Engineer: The target is ribonuclease VapC from Candidatus Pacearchaeota: MRAMIYIDANIFIYSVLDKGDKGKMCKKILTDVALQRLEGCTSPLTWDEVVYTLKKHAPIDEVISQSKEFLKFPNLNFLSTNEQVLNEANELWIKHGLKPRDAIHAATAILNNCKEIISDDSDFDKIRELKRIKIK

The starting design is a 77-residue minibinder: QSDDEEEEEREKIIEKFEEVIEKAADRINKSGDGDNVKASFMFWRAIFAIARAARKGTAKQLEAHLKIFEAILKALQ

Folding the sequences together gives this model.
């Protein structure tokens, strides 16, 4: 009944760093995932992007603590990244000119039958297999 | 009787969590720069605790977690 929705890294990052309506809306999206109002999924690449970015904006001790909490995010499904995902990402990069990181997100979502991705990045609009849900 | 009443009570408490979470998110987004990041990390911890309690909790257990979250929100002030 509920299809999984792929959560892009910028949702997690904005929920911490954005001071405006975007940050508030990202906090709500993550609350909805945590409370199972959305069936959220993501990939290991999201951890890399979140930690790398947060390191630039917060004391390392706090980032380390939050990285552990991120990996235990309630009701968030961390999907595998393997050679099959990377082969698909390579094809998406070649076909659509996506940034390699975006290609990995898209490939992970597609190969796991996620039809939707929540993201602020309009480059995902190039991919017919995914419908981008805007943060608004 | 008691199952339906327990479910209704649990739902009321969960709705209150959502209201408090929304107020917390709004307050955090209006605060200063350094306070925003720390407060946002505390926000993550709070929703993680609520989500874990919502999976397993009786209404009483959920209410206890709400009190903890409200204390965290007060500390953000």
């Amino acid at each position: 009944m509920r299809a999984m929705i792929y959560i892009d890294a910028n949702i997690f990052i904005y929920s911490v760093l954005d001071k405006g309506d975007k940050g508030k809306m990202c906090k709500k999206i993550l609350t909805d995932v945590a409370l199972q109002r959305l069936e959220g999924c993501t990939s290991p690449l999201t951890w890399d992007e979140v930690v790398y970015t947060l390191k630039k904006h917060a004391p390392i001790d706090e980032v380390i603590s939050q990285s552990k909490e991120f990996l235990k995010f309630p009701n968030l499904n961390f999907l595998s990244t393997n050679e099959q995902v990377l082969n698909e990402a390579n094809e998406l990069w070649i076909k659509h000119g996506l940034k390699p990181r975006d290609a990995i997100h898209a490939a992970t979502a597609i190969l796991n039958n996620c039809k939707e991705i929540i993201s602020d990045d309009s480059d995902f609009d190039k991919i017919r297999e995914l419908k981008r849900i805007k943060i608004k | 009787q008691s199952d339906d009443e327990e479910e209704e009570e649990r739902e009321k408490i969960i709705e209150k969590f959502e209201e408090v979470i929304e107020k917390a998110a709004d307050r955090i987004n209006k605060s200063g720069d350094g306070d925003n990041v720390k407060a946002s990390f505390m926000f993550w911890r709070a929703i993680f605790a609520i989500a874990r309690a919502a999976r397993k909790g009786t209404a009483k257990q959920l209410e206890a977690h709400l009190k903890i979250f409200e204390a965290i929100l007060k500390a953000l002030q």

How does it sit?

Analyst: Its second helix lays F41, W44, I47 and F48 across a largely nonpolar target surface that includes V16, L30, F70 and F73. Along the edge, binder E18, D26 and D33 form salt bridges with target R37, K24 and K19. All structures and binding outcomes here are computed, and none has been measured.

Engineer: What does swapping I47 for glutamate, I47E, do?

Analyst: It is predicted to diminish binding. Binder I47 rests against target L30, and with glutamate there the complex has no reliable placement. Burying a charge in nonpolar surroundings is probably too costly. The starting design remains the incumbent, our best so far.

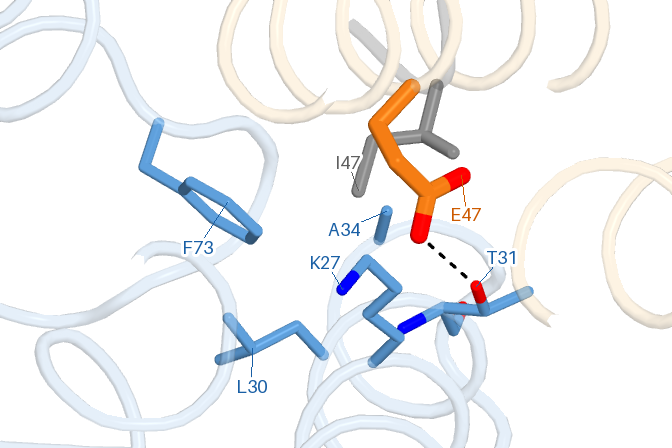
I47E near target L30, A34 and F73, with the old side chain gray, the new one orange and target residues blue. Throughout, dashed lines are the polar contacts of just the one model drawn; the text goes by what most predictions agree on, which may be fewer bonds.

Engineer: How about E18F with D26Y?

Analyst: Predicted binding hardly moves, so neither is kept. Binder F18 trades the salt bridge to target R37 for packing against T31, D32, L35 and R37, while Y26 loses hold of target K24. Binder E15 takes over the bridge to R37, and I47 leaves target L30. The gains and losses may cancel.

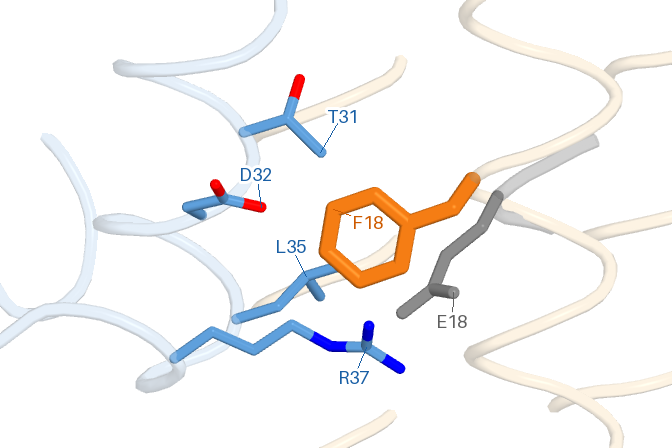
E18F with target T31, D32, L35 and R37.

Engineer: And S31Y?

Analyst: No change in binding is expected. This binder loop position makes no lasting target contact as serine or tyrosine, so the ring has nothing to work with. Binder V37 picks up target V16, but the incumbent stays.

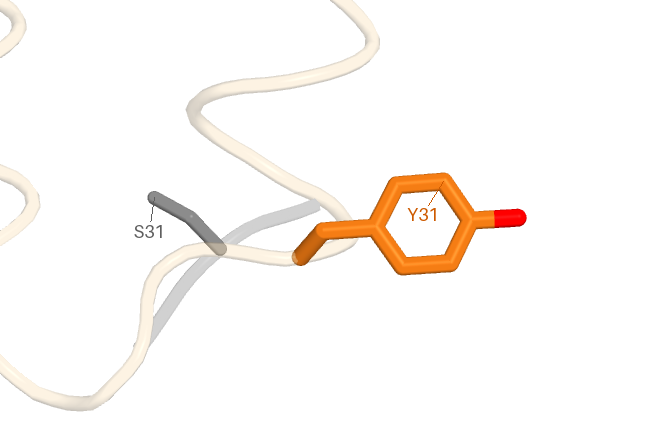
S31Y, with no target residue near enough to draw.

Engineer: What happens with D33E and S40Y together?

Analyst: The pair is predicted to diminish binding and is dropped. In the incumbent, binder D33 pairs with target K19, while S40 hydrogen-bonds to target K27 and the backbone of S15 and V16. The variant has no dependable bound arrangement. Tyrosine looks the more disruptive swap, though this pair cannot separate them.

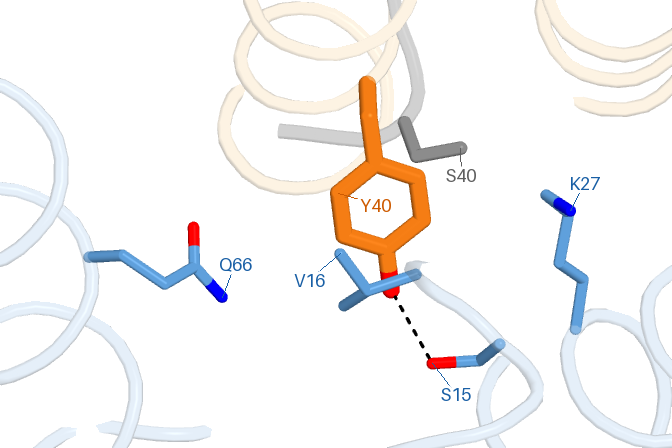
S40Y with target S15, V16, K27 and Q66.

Engineer: What does N29D give?

Analyst: Essentially the same predicted binding, and it isn't adopted. Binder N29 lies against target K19 and K24 and hydrogen-bonds to K27 and the G20 backbone. Aspartate only grazes them. Attraction to the lysines might compensate, or those contacts may be worth little.

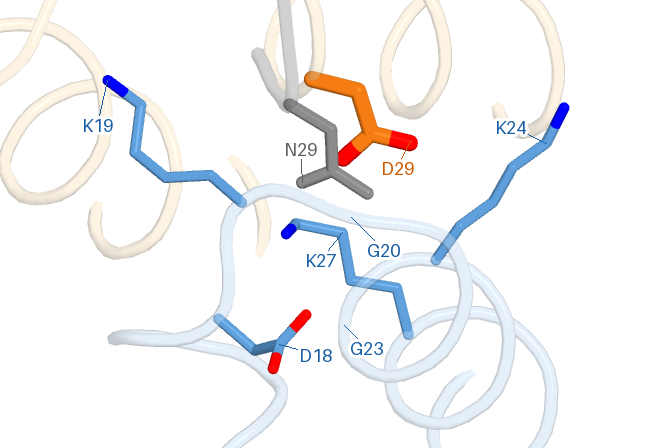
N29D among target K19, G20, K24 and K27.

Engineer: And K38Y?

Analyst: Modelled binding stays level, so the incumbent holds. Binder K38 just brushes target E62, whereas tyrosine settles against P59 and E62, and binder D26 adds packing on target K24. But binder W44 loses target F12 and F70, and I47 loses L30. Contact at the rim seems to come at the center's expense.

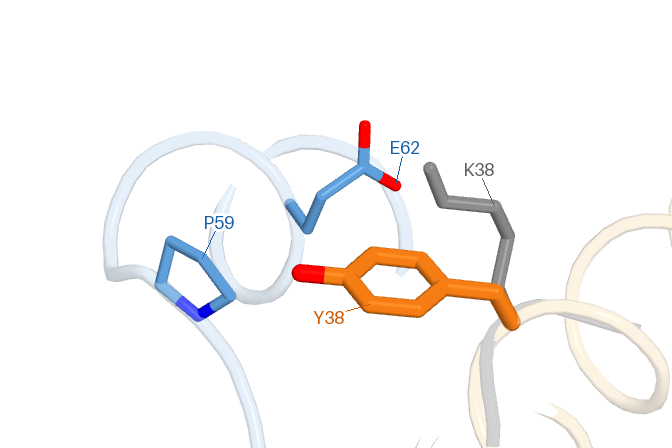
K38Y beside target P59 and E62.

Engineer: How do D26M and N36L fare?

Analyst: They leave predicted binding about where it is. Binder M26 replaces the salt bridge to target K24 with packing. L36 leans on target L17 and K19, where asparagine only skims V16 and K19, and binder V37 gains target V16. The added nonpolar contact brings no net benefit, and both swaps are set aside.

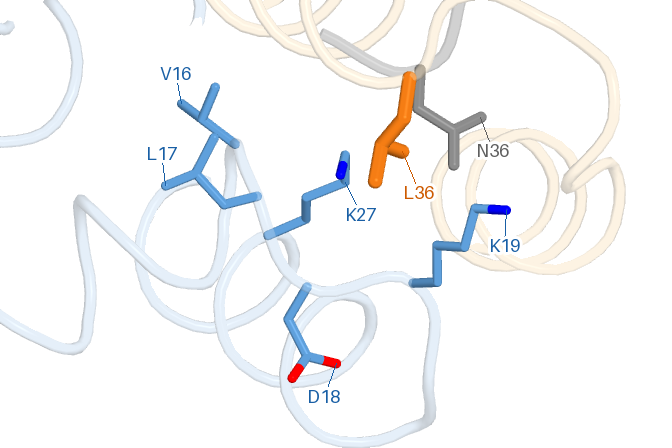
N36L near target V16, L17 and K19.

Engineer: What about F48L?

Analyst: It is neutral for predicted binding, so phenylalanine stays. Leucine covers the same target residues, E69, F73 and P74, and binder W44 additionally reaches target Q66. The patch apparently doesn't require an aromatic ring.

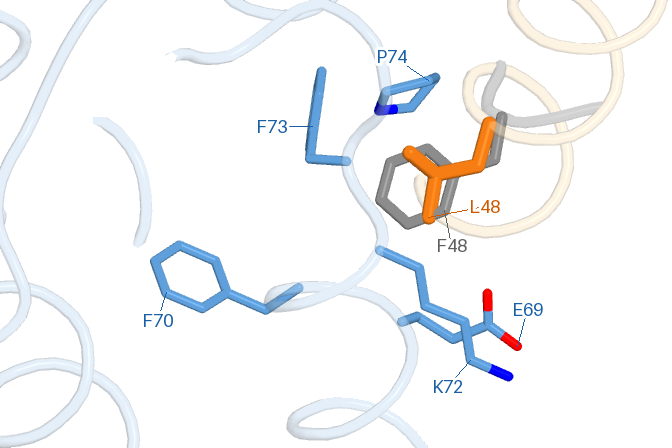
F48L against target E69, F73 and P74.

Engineer: And S40Y by itself?

Analyst: Alone, it is predicted to diminish binding, again without a reliable complex. So it is enough to account for the earlier pair's loss, while D33E alone remains untested. Binder S40 fits tightly against the backbone of target S15 and V16, where there is probably room for a small hydroxyl side chain but not a ring. Serine stays.

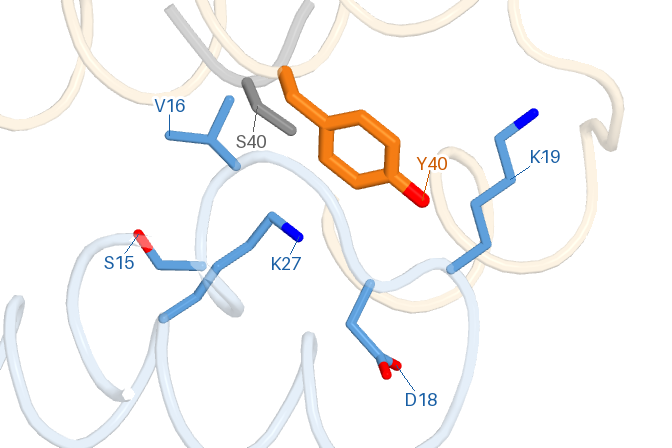
S40Y near target S15, V16, K19 and K27.

Engineer: What follows from W44M?

Analyst: The swap is predicted to diminish binding and is discarded. Binder W44 nestles against target F12, V16 and F70 and hydrogen-bonds to S15. With methionine, no convincing bound position emerges. It is nonpolar too, but lacks the broad ring and its NH donor, and either could matter.

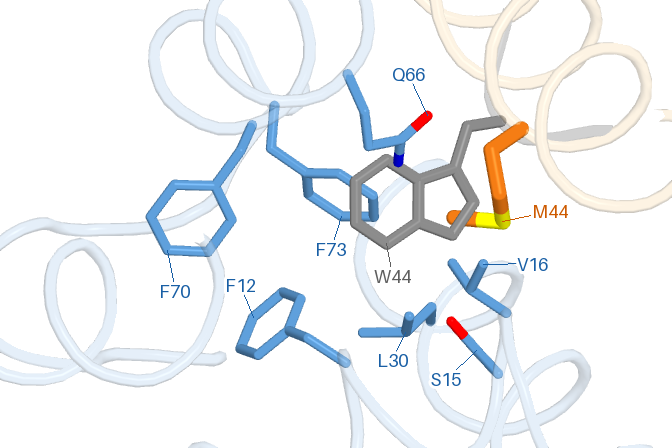
W44M surrounded by target F12, S15, V16 and F70.

Engineer: And R55Q?

Analyst: This one is predicted to boost binding. Binder R55 hardly reaches target P74 and N75, whereas glutamine forms a hydrogen bond with N75. A shorter, neutral amide seems better matched to this target loop. The variant becomes the incumbent.

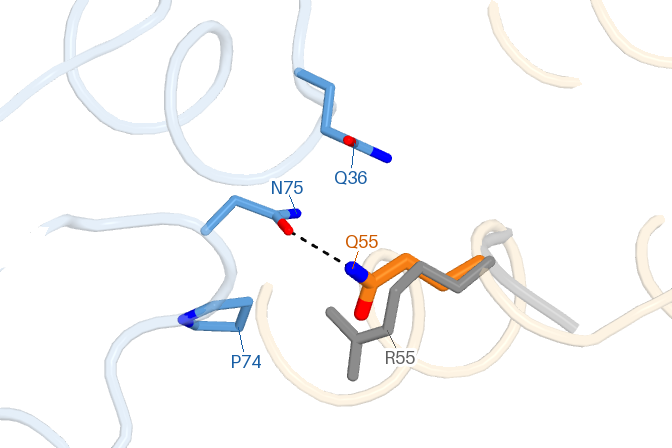
R55Q near target Q36, P74 and N75.

Engineer: On that background, what about N29S with F48I?

Analyst: Together they are predicted to boost binding, and both carry forward. Binder S29 gives up asparagine's packing on target K19 and its hydrogen bond to the G20 backbone. I48 keeps target E69, F73 and P74, and neighboring binder I47 now reaches F73. Closer packing there could explain the gain, but neither swap can take sole credit.

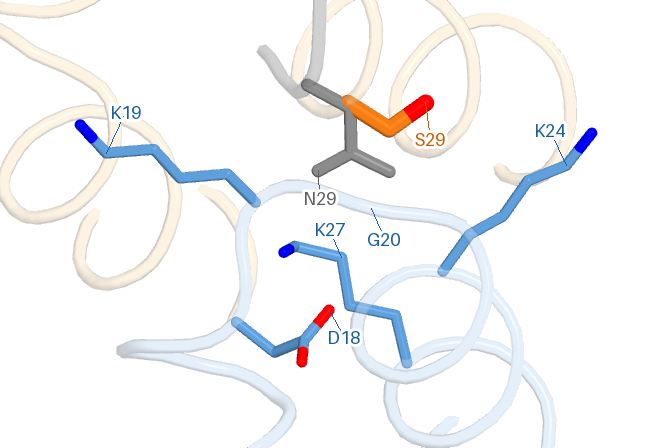
N29S near target K19, G20 and K24.

Engineer: How does F43R with R52H compare?

Analyst: It is predicted to diminish binding sharply, so the incumbent stands. Locally it looks harmless: binder R43 still lies on target K27 and adds a hydrogen bond to T31, while H52 keeps the bond to the target K72 backbone and adds P74. However, binder I21, A25 and D26 lose their packing on target T31, K27 and K24. A positive charge beside K27 may unsettle the first helix, though the histidine could also contribute.

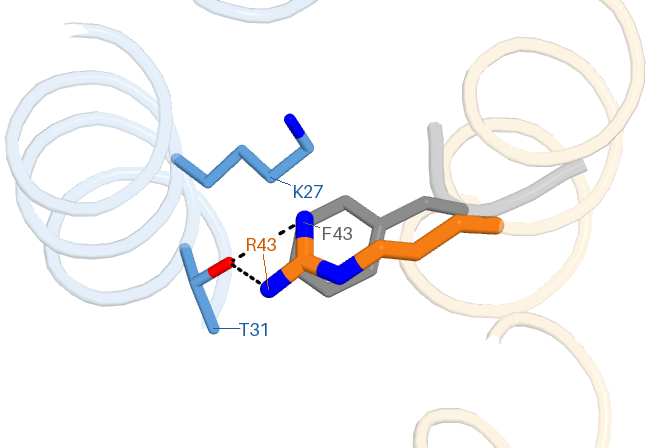
F43R beside target K27 and T31.

Engineer: What does A51G do?

Analyst: It is predicted to boost binding and joins the incumbent. Binder A51 sits against target A34 and P74, which glycine scarcely touches, but binder R52 now packs against P74. Glycine usually costs helix stability, yet removing the methyl may let this stretch seat better.

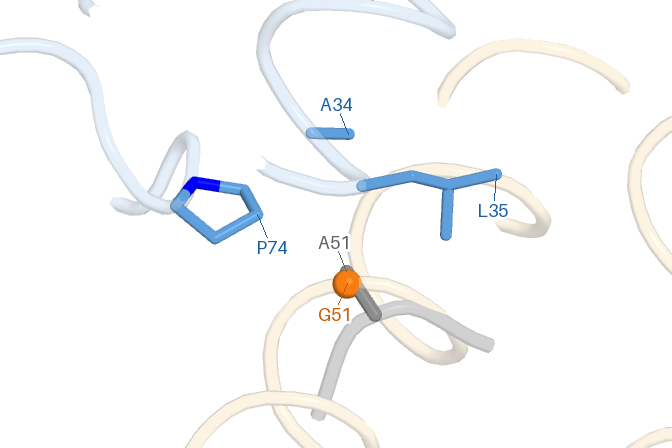
A51G near target A34, L35 and P74.

Engineer: And I21A?

Analyst: The trim is predicted to boost binding, so it is kept too. Binder I21 presses on target T31, while alanine makes only glancing contact. Nothing new appears elsewhere, so the contacts don't explain the gain. Relief of crowding is one possibility.

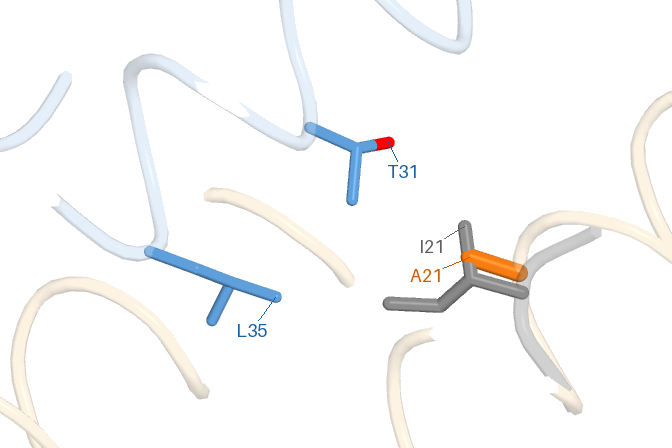
I21A near target T31 and L35.

Engineer: What about N36D with A54V?

Analyst: Predicted binding is about unchanged, and neither is retained. Binder D36 loses asparagine's packing on target K19 and forms no salt bridge despite its charge. V54 only skirts target L35 and Q36, adding little over alanine. Binder S40 also loses its bond to the target V16 backbone, at no evident net cost.

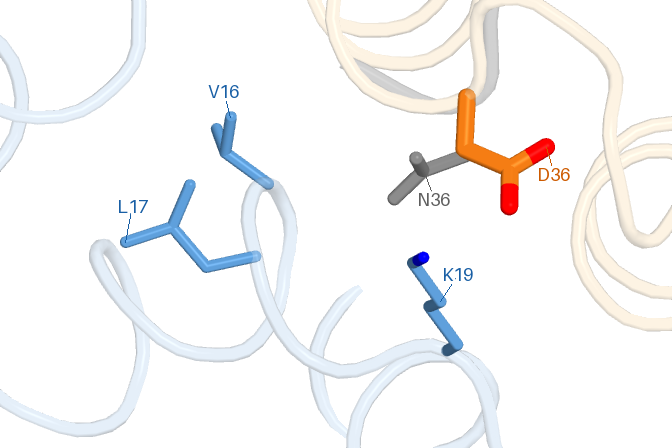
N36D near target V16, L17 and K19.

Engineer: And I48L?

Analyst: That swap is predicted to diminish binding, so isoleucine stays. Leucine keeps target E69, F73 and P74 but loses K72. Binder R45 loses its packing and salt bridge with target E69, which now pairs with binder R52, and R52 leaves target P74. Leucine matched phenylalanine in the starting design, yet trails isoleucine here, suggesting that branching shape matters to how the neighbors sit.

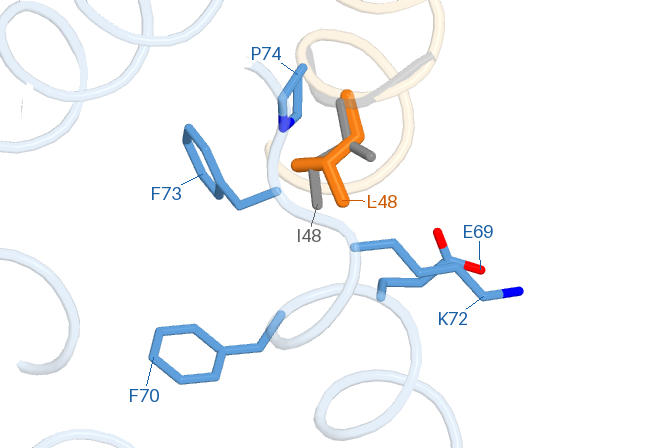
I48L with target E69, K72, F73 and P74.

Engineer: What comes of R10K and I50A?

Analyst: The combination is predicted to boost binding and becomes the incumbent. Binder position 10 has no stable target contact either way, and position 50 only brushes target L35 before and after. Binder I47, though, gains target T31 and A34. Less bulk one helical turn away may let it settle in, but the two swaps aren't tested separately.

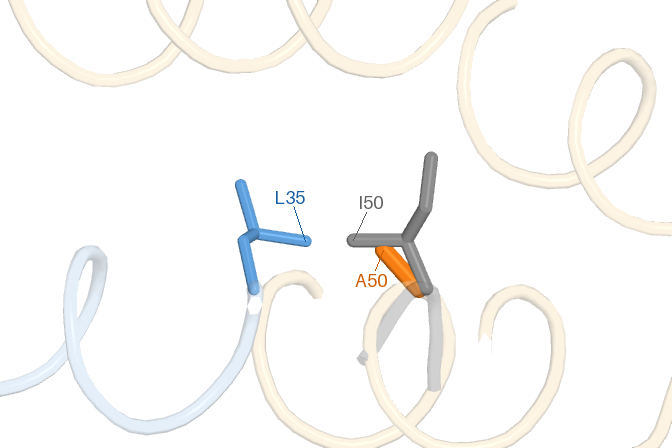
I50A beside target L35.

Engineer: And E15Q?

Analyst: It makes no appreciable difference to predicted binding and is left out. Both glutamate and glutamine at this binder position barely reach target R37, so removing the charge probably sacrifices little.

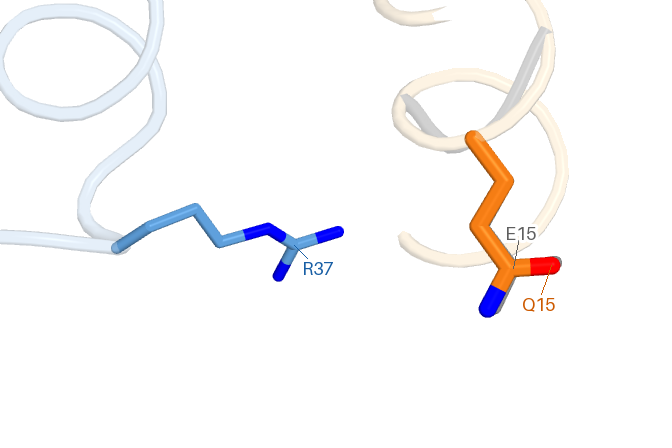
E15Q near target R37.

Engineer: Which design comes out best overall?

Analyst: The one carrying R10K, I21A, N29S, F48I, I50A, A51G and R55Q: QSDDEEEEEKEKIIEKFEEVAEKAADRISKSGDGDNVKASFMFWRAIIAAGRAAQKGTAKQLEAHLKIFEAILKALQ

It is predicted to bind far better than the start, with a confidently modelled interface. Binder I47 now spans target L30, T31, A34 and F73. Binder Q55 rests on target Q36 in this model, so its earlier hydrogen bond to N75 may not be essential.

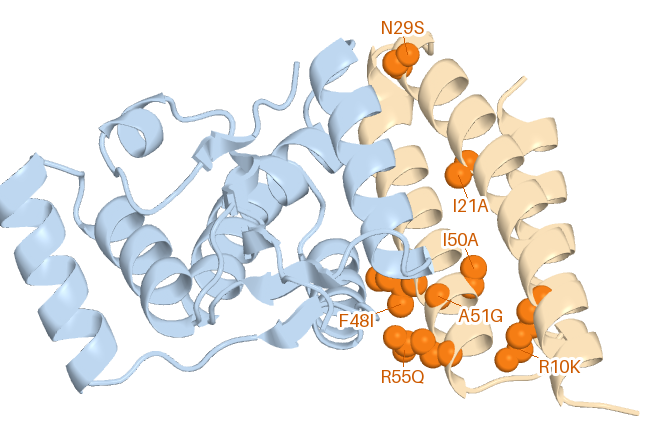
The final complex, with the target pale blue, the binder pale orange and side chains that differ from the start as orange spheres.

Engineer: So what does this target want from a binder?

Analyst: The predictions favor a closely seated helix with a nonpolar center. On the binder, that means tryptophan at 44 against target F12, V16 and F70, isoleucine at 47 by target L30, and isoleucine over leucine at 48 against target F73 and P74. A small serine at 40 bonds to the target backbone. Binder F41 and R45 also make persistent contacts, though neither is varied.

Around that center, the predictions favor less bulk: alanine at binder 21, glycine at 51 and glutamine at 55, with serine at 29 and alanine at 50 supported only within pairs. Acidic binder residues meet target K19, K24 and R37, but the bridges from 18 and 26 appear replaceable, and larger nonpolar groups at the rim bring no predicted gain. The things to avoid are a negative charge at binder 47, a bulky ring at 40, methionine in place of W44, and F43R combined with R52H.